# Mutating a minibinder against a bacterial single-stranded DNA-binding protein

The target is single-stranded DNA-binding protein from Corynebacterium, possibly just one domain of it: MIDFEYRAGTLVSPPEIRFTPNTGTTCLTLRLGQSNSRYNDEAGRWERVKEHYFDVVVWPIRRGETTIDLPTIAEAVLEKGSRVVVRGRFETRKWVNKRGDDVYSTEFVADSVFVDALSLGEQAAGGDPGGASGQAGPAPQNSGDTPPWM

We start from this 94-residue helical minibinder: SELRRLFAQPFEWFRRRYLEGGAPLTPEVFQRQMAYLQQFIVEQLKPFSPARRYRLLLIFHRFKGRMMLKIMRGAPREELAAEFAAFRRSFLAN

The two are predicted to dock like this:
């Protein structure tokens, strides 16, 4: 049984990029903020009441025999202030701190990132509205395009 | 420079086949080719300092993102070629 969770938030900083040391695999970290607001009758204005922050980790996605480089695509379209919904699950990791204590951290490991259409309009000003499908040619096969320099 | 020598063949092959030569460059093809190139880059950069490896990988990563978006939007080959040329210049200058 697949257990997905969805979380909405706004990037509070630019996406952060890391590369794994052995394979150069891209890992993208997003820091998302969520806040509630309440009207303060005495001040006559809206005030933020609660702010929550959490980190989202994005890895390449295996789809059948291929791997989708989601971190690269997501980093190219996201910036500080982007509004998103992420789909994935929380995972708990254990590590040992400088004092030798076990420390548990929880991160949201995303398998999809949905960008709020309002954010896309701001980022892609003058971009194609998507009316014409870019008819990609026939799907390339997994044979015949291995580079000779490999 | 050593970077130019190490990467002359992979960069020229990609340019000739997909930017000049008319082979289809779909999102799937591009991603597969970039996976091959990434594997090669990581291997060739092993002797480099961590800071230099990070800079070069970041240049490559940013190129992949910009190029993928252009491919997905159906940008003309001239625009893709210009993107690759800019990447090549930036990468080889480091």
């Amino acid at each position: 049984m697949i257990d997905f969770e969805y979380r909405a938030g706004t990037l509070v900083s630019p996406p952060e990029i890391r590369f794994t040391p052995n394979t150069g695999t891209t890992c993208l970290t997003l820091r998302l903020g969520q806040s509630n607001s309440r009207y303060n009758d005495e001040a006559g204005r809206w005030e933020r009441v609660k702010e929550h922050y959490f980190d989202v980790v994005v890895w390449p996605i295996r789809r059948g025999e291929t791997t989708i480089d989601l971190p690269t695509i997501a980093e190219a379209v996201l910036e500080k202030g982007s509004r998103v919904v992420v789909r994935g699950r929380f995972e708990t990791r254990k590590w040992v701190n400088k004092r030798g204590d076990d420390v548990y951290s929880t991160e949201f490991v995303a398998d999809s990132v949905f960008v709020d259409a309002l954010s896309l309009g701001e980022q892609a000003a003058g971009g194609d509205p998507g009316g014409a499908s870019g008819q990609a040619g026939p799907a390339p096969q997994n044979s015949g395009d291995t580079p000779p320099w490999m | 420079s050593e970077l130019r020598r190490l990467f002359a063949q992979p960069f020229e092959w990609f340019r000739r086949r997909y930017l000049e030569g008319g082979a289809p460059l779909t999102p799937e093809v591009f991603q597969r080719q970039m996976a091959y190139l990434q594997q090669f880059i990581v291997e060739q950069l092993k002797p480099f300092s961590p800071a230099r490896r990070y800079r070069l990988l970041l240049i490559f990563h940013r190129f992949k993102g910009r190029m993928m978006l252009k491919i997905m939007r159906g940008a003309p080959r001239e625009e893709l070629a210009a993107e690759f040329a800019a990447f090549r210049r930036s990468f080889l200058a480091n």

In the starting model, binder helices 2 and 3 meet a target surface built from strands (Ile17, Phe19, Gly24, Thr67, Ile68), loops (Thr23, Asp69) and a helix (Thr72, Glu75, Ala76, Val77). Binder helices 1 and 2 also contact the target's C-terminal tail, from Gly144 to Met150.

All the structures and binding effects here are computed, and none is measured. Each mutant is made from the best design so far, the parent, and compared with it.

## 1. H61V

His61, in binder helix 3, packs against the target's Ile17, Phe19, Thr72 and Glu75, and hydrogen-bonds to the latter two. Changing it to valine is predicted to be beneficial, and this mutant becomes the parent.

Val61 gives up the hydrogen bonds but nestles among the target's Ile17, Phe19, Thr26 and Thr72. Elsewhere, the binder's Gln38 gains a hydrogen bond to Thr26, its Tyr18 gains one to Asp145, and its Val42 settles against Gly24. A compact nonpolar side chain probably suits this hydrophobic patch better than a polar ring does.

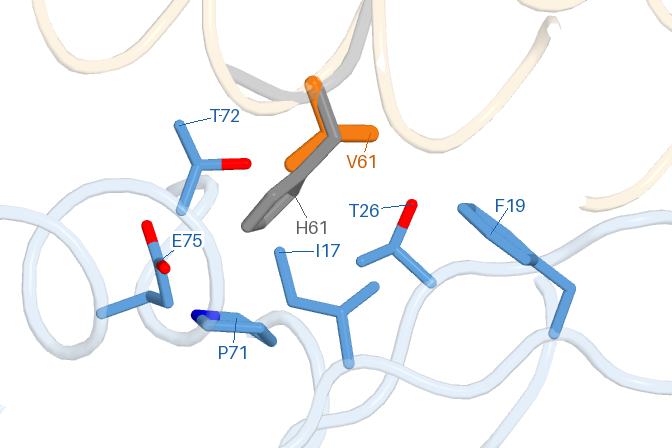
H61V near Ile17, Phe19, Thr26, Thr72 and Glu75, with the old side chain gray, the new one orange and target residues blue. Each close-up shows one of several predicted models, with close polar atoms joined by dashes; some don't hold up in repeat predictions, and the text doesn't count them.

## 2. Q33A and L69K

Gln33, in helix 2, hydrogen-bonds to the target's Asp145, while Leu69, in helix 3, rests on the target's Ala76 and Val77. With alanine and lysine in their places, predicted binding is sharply reduced.

No reliable pose emerges. Alanine cannot make glutamine's hydrogen bonds, and lysine brings charge to a nonpolar surface, so either could be responsible.

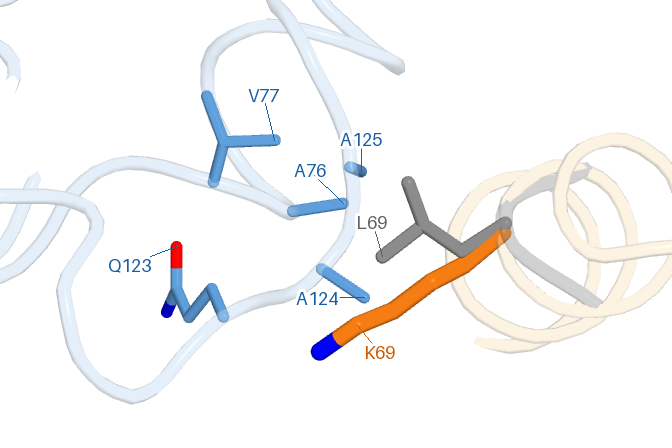
L69K laid onto the parent's pose, near the target's Ala76 and Val77.

## 3. L58A

Leu58, in helix 3, leans on the target's Ile17. Trimming it to alanine is predicted to be strongly deleterious.

The binder can no longer be placed with confidence. A methyl group may be too short to cover the strand or support neighboring side chains.

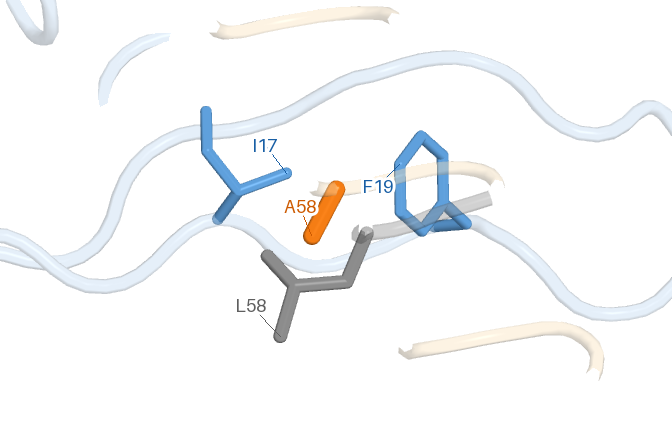
L58A beside the target's Ile17 and Phe19.

## 4. P10I

Pro10, in helix 1, lies against Trp149 of the target's tail. Isoleucine here is predicted to be damaging, so we keep the parent.

The modelled pose becomes uncertain. Both residues are nonpolar, which suggests that proline's ring shape or its restraint on the backbone matters.

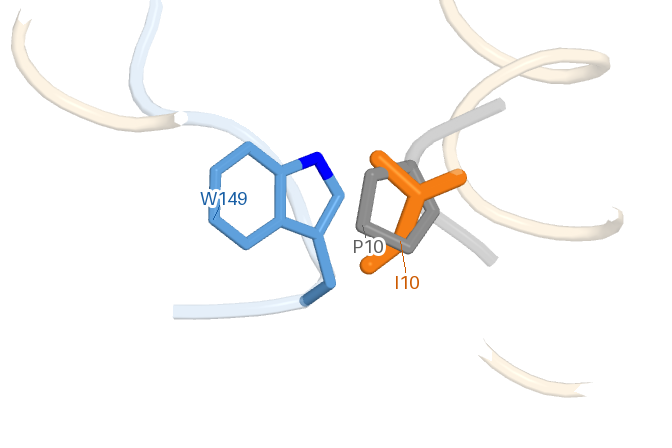
P10I next to the target's Trp149.

## 5. Q9K, W13Y and L58K

In helix 1, Gln9 touches the target's Trp149, and Trp13 lies against its Pro147, Pro148 and Trp149. Leu58 contacts the target's Ile17. Together, the three mutations are predicted to be advantageous, and all carry forward.

Tyr13 keeps the tryptophan's partners, while Lys9 only grazes Trp149 and Lys58 just brushes Ile17 and Phe19. The binder's Arg32 now packs against Asp145, and its Tyr18 loses the hydrogen bond there. These contacts do not clearly explain the gain, and no single mutation can be credited. Unlike alanine, lysine may preserve useful length at position 58.

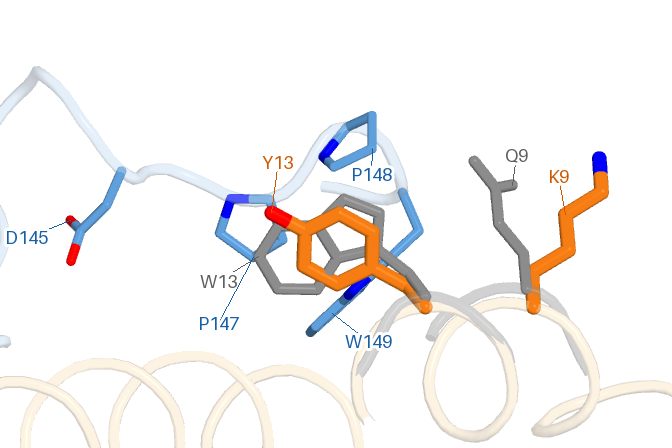
W13Y and Q9K beside the target's Asp145, Pro147, Pro148 and Trp149.

## 6. R32F and R62F

Arg32, in helix 2, forms a salt bridge with the target's Asp145, as Arg62, in helix 3, does with its Glu75. When both become phenylalanine, predicted binding is greatly reduced.

The model finds no dependable arrangement. Aromatic rings cannot replace the charge pairing with these carboxylates, a plausible cause, though we cannot separate the two positions.

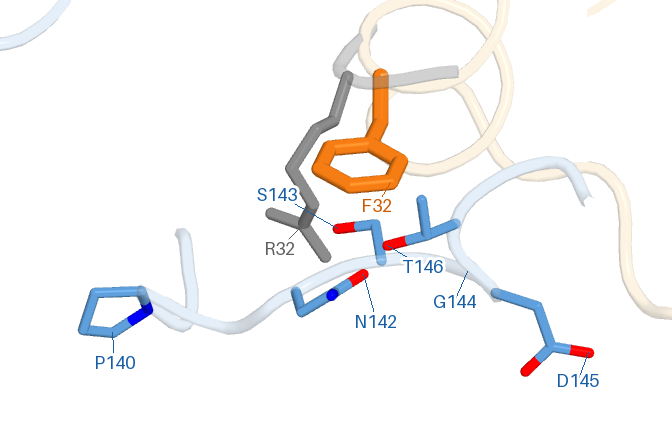
R32F near the target's tail, including Gly144, Asp145 and Thr146.

## 7. R32H and L57M

Arg32 again starts out paired with the target's Asp145, and Leu57, in helix 3, sits against the target's Phe19. Substituting histidine and methionine is predicted to be highly damaging.

His32 contacts the target's Ser143 and Gly144 instead, hydrogen-bonding to the serine backbone, while Met57 stays on Phe19. The binder's Gln33 loses its hydrogen bond to the Asp145 side chain, and its Val61 leaves Thr26. The missing salt bridge may contribute, as may a subtly different fit around methionine.

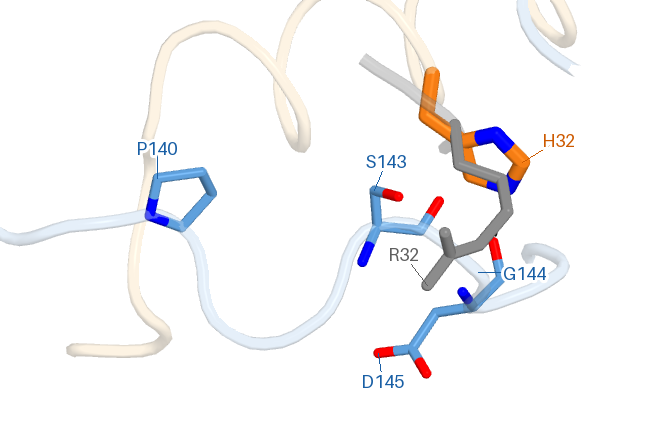
R32H with the target's Pro140, Ser143, Gly144 and Asp145.

## 8. Q38G and L57F

Gln38, in helix 2, hydrogen-bonds to the target's Thr26 and Gly24 backbone, and Leu57 contacts its Phe19. This pair of mutations is predicted to be severely deleterious.

No trustworthy pose remains. Glycine removes the hydrogen-bonding side chain and tends to loosen helices, while phenylalanine could crowd Phe19.

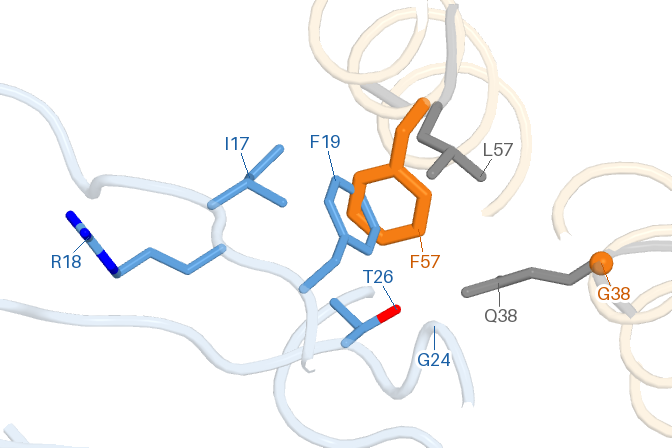
L57F and Q38G laid onto the parent's pose, near the target's Ile17, Phe19, Gly24 and Thr26.

## 9. Y18K and L69F

Tyr18, in helix 1, now has no lasting contact with the target, whereas Leu69 covers the target's Ala76 and Val77. Lysine and phenylalanine at these positions leave predicted binding much reduced.

The binder's placement is again uncertain. Position 69 may need leucine's shape as well as its hydrophobicity, but losing Tyr18 could also disturb the binder's own fold.

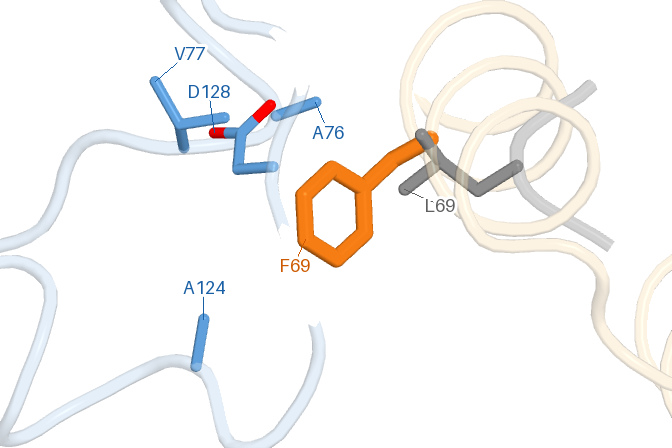
L69F near the target's Ala76, Val77, Ala124 and Asp128.

## 10. R32Y, Q38E and R62K

In the parent, Arg32 and Arg62 pair with the target's Asp145 and Glu75, and Gln38 hydrogen-bonds to its Gly24 and Thr26. The triple mutant is predicted to be very damaging.

The pose shifts. Lys62 preserves the Glu75 salt bridge and, along with Lys58, packs on Ile17. However, Tyr32 merely rests on Gly144, and Glu38 finds no stable partner. The binder's Gln31, Gln33 and Val42 also lose contacts with Thr67, Asp145 and Gly24, respectively. Glutamate lacks glutamine's hydrogen-bond donor, which may help explain why helix 2 disengages at these points.

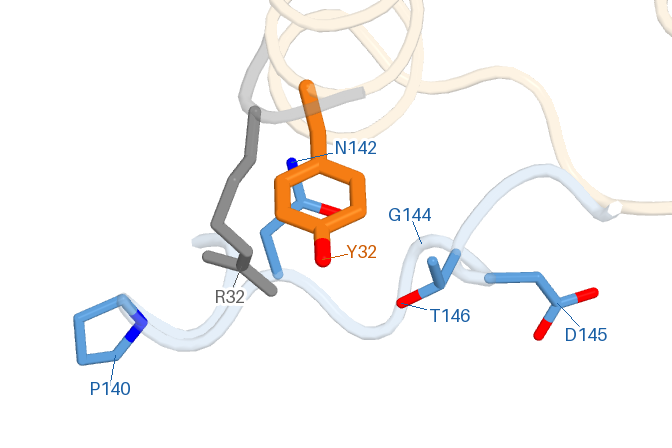
R32Y near the target's Gly144, Asp145 and Thr146.

## 11. R88E

Arg88 sits in helix 4, with no persistent target contact. Reversing its charge is predicted to be beneficial, and Glu88 joins the parent.

Glutamate makes no persistent contact either, so the interface does not explain the result. An effect on the binder's own charge balance is possible.

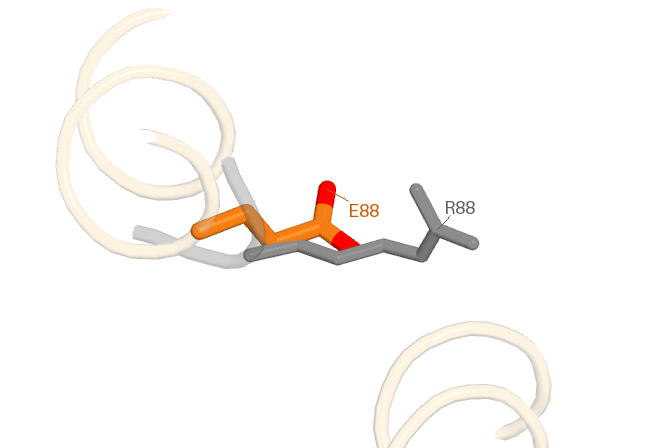
R88E, with no target residue close enough to draw.

## 12. V42A

Val42, in helix 2, rests against the target's Gly24. With alanine here, predicted binding is reduced.

Ala42 no longer holds contact with the target. Glycine offers no side chain, so the binder probably needs enough bulk to reach its backbone.

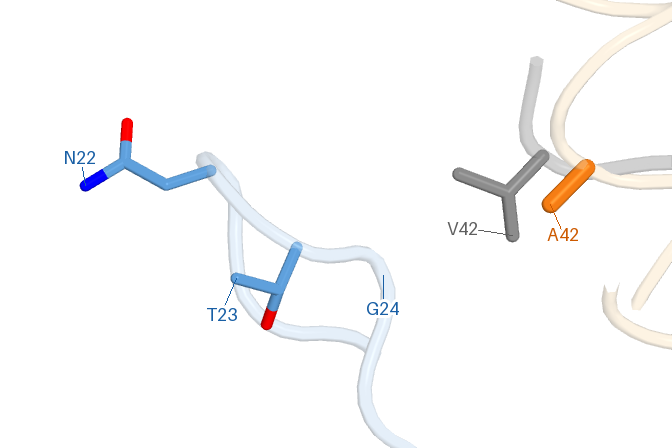
V42A opposite the target's Asn22, Thr23 and Gly24.

## 13. P10V and Q38T

Pro10 contacts the target's Trp149, and Gln38 hydrogen-bonds to its Gly24 and Thr26. Introducing valine and threonine is predicted to be strongly deleterious.

The model cannot settle on a pose. Threonine may be too short for glutamine's hydrogen bonds, but the earlier P10I mutant makes the loss of proline a suspect too.

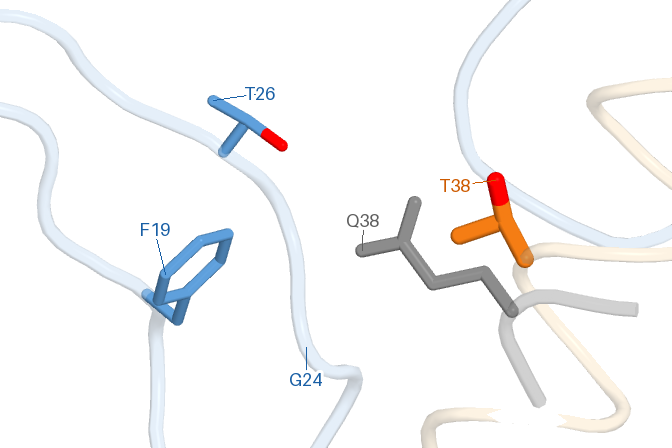
Q38T near the target's Phe19, Gly24 and Thr26.

## 14. Y13K and Y54D

Tyr13 lies against the target's Pro147, Pro148 and Trp149. Tyr54, in helix 3, packs on the target's Ile17 and Phe19 and hydrogen-bonds to the Ile17 backbone. Replacing both rings with charged side chains is predicted to be advantageous, and both mutations are kept.

Lys13 lets go of the tail, and Asp54 only skims Phe19. As the pose shifts, the binder's Lys58 settles onto Ile17 and Phe19, and its Arg62 onto Ile17. Removing bulk may let helix 3 seat better, though neither mutation is tested alone.

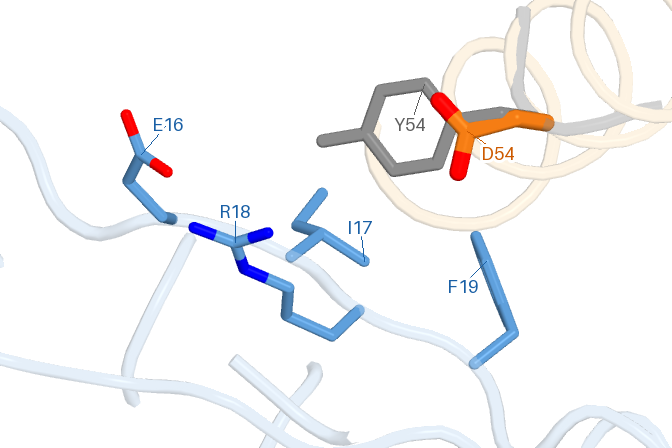
Y54D beside the target's Glu16, Ile17, Arg18 and Phe19.

## 15. F84Y

Phe84, in helix 4, makes no sustained contact with the target. The change to tyrosine is predicted to be essentially neutral, and the parent stays.

Tyr84 also remains off the interface, where an added hydroxyl presumably matters little.

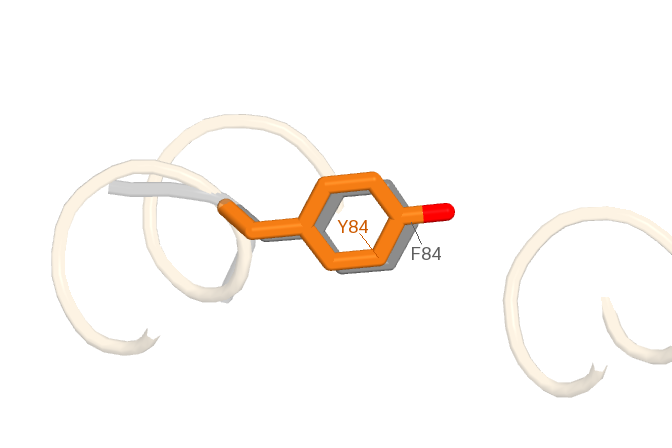
F84Y, with no target residue within drawing range.

## What this target wants from a binder

The best design is mutant 14, carrying Q9K, W13K, Y54D, L58K, H61V and R88E. Its modelled interface is confident, and its predicted binding is greatly improved over the start.

Its sequence is: SELRRLFAKPFEKFRRRYLEGGAPLTPEVFQRQMAYLQQFIVEQLKPFSPARRDRLLKIFVRFKGRMMLKIMRGAPREELAAEFAAFERSFLAN

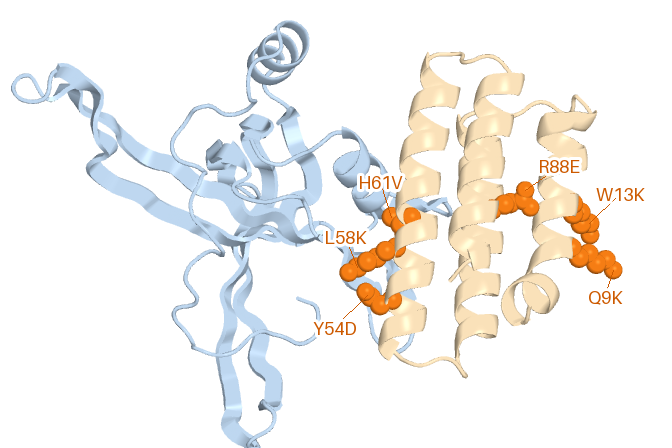
The final complex, with the target pale blue, the binder pale orange and side chains that differ from the start as orange spheres.

The predictions favor an interface centered on binder helix 3. Compact, nonpolar Val61, Leu57 and the long side chain of Lys58 cover the target's Ile17 and Phe19 patch. Hydrophobic Met68 meets the target's Ile73, and Leu69 meets its Ala76 and Val77. Positive charges complement the target's acids, with Arg62 pairing with Glu75, and Lys64 pairing with Asp69 while hydrogen-bonding to Thr72.

On helix 2, they favor glutamine at 31 for the target's Thr67 backbone, glutamine at 38 for its Gly24 and Thr26, and valine's bulk at 42. No tail contact persists in the final interface, and the aromatic rings at 13 and 54 appear dispensable when replaced together.

The predictions argue against alanine at 42 or 58 and isoleucine at 10. Every mutant altering Arg32, Gln38, Leu57, Arg62 or Leu69 also fares much worse, but each carries other mutations, so those warnings are less certain.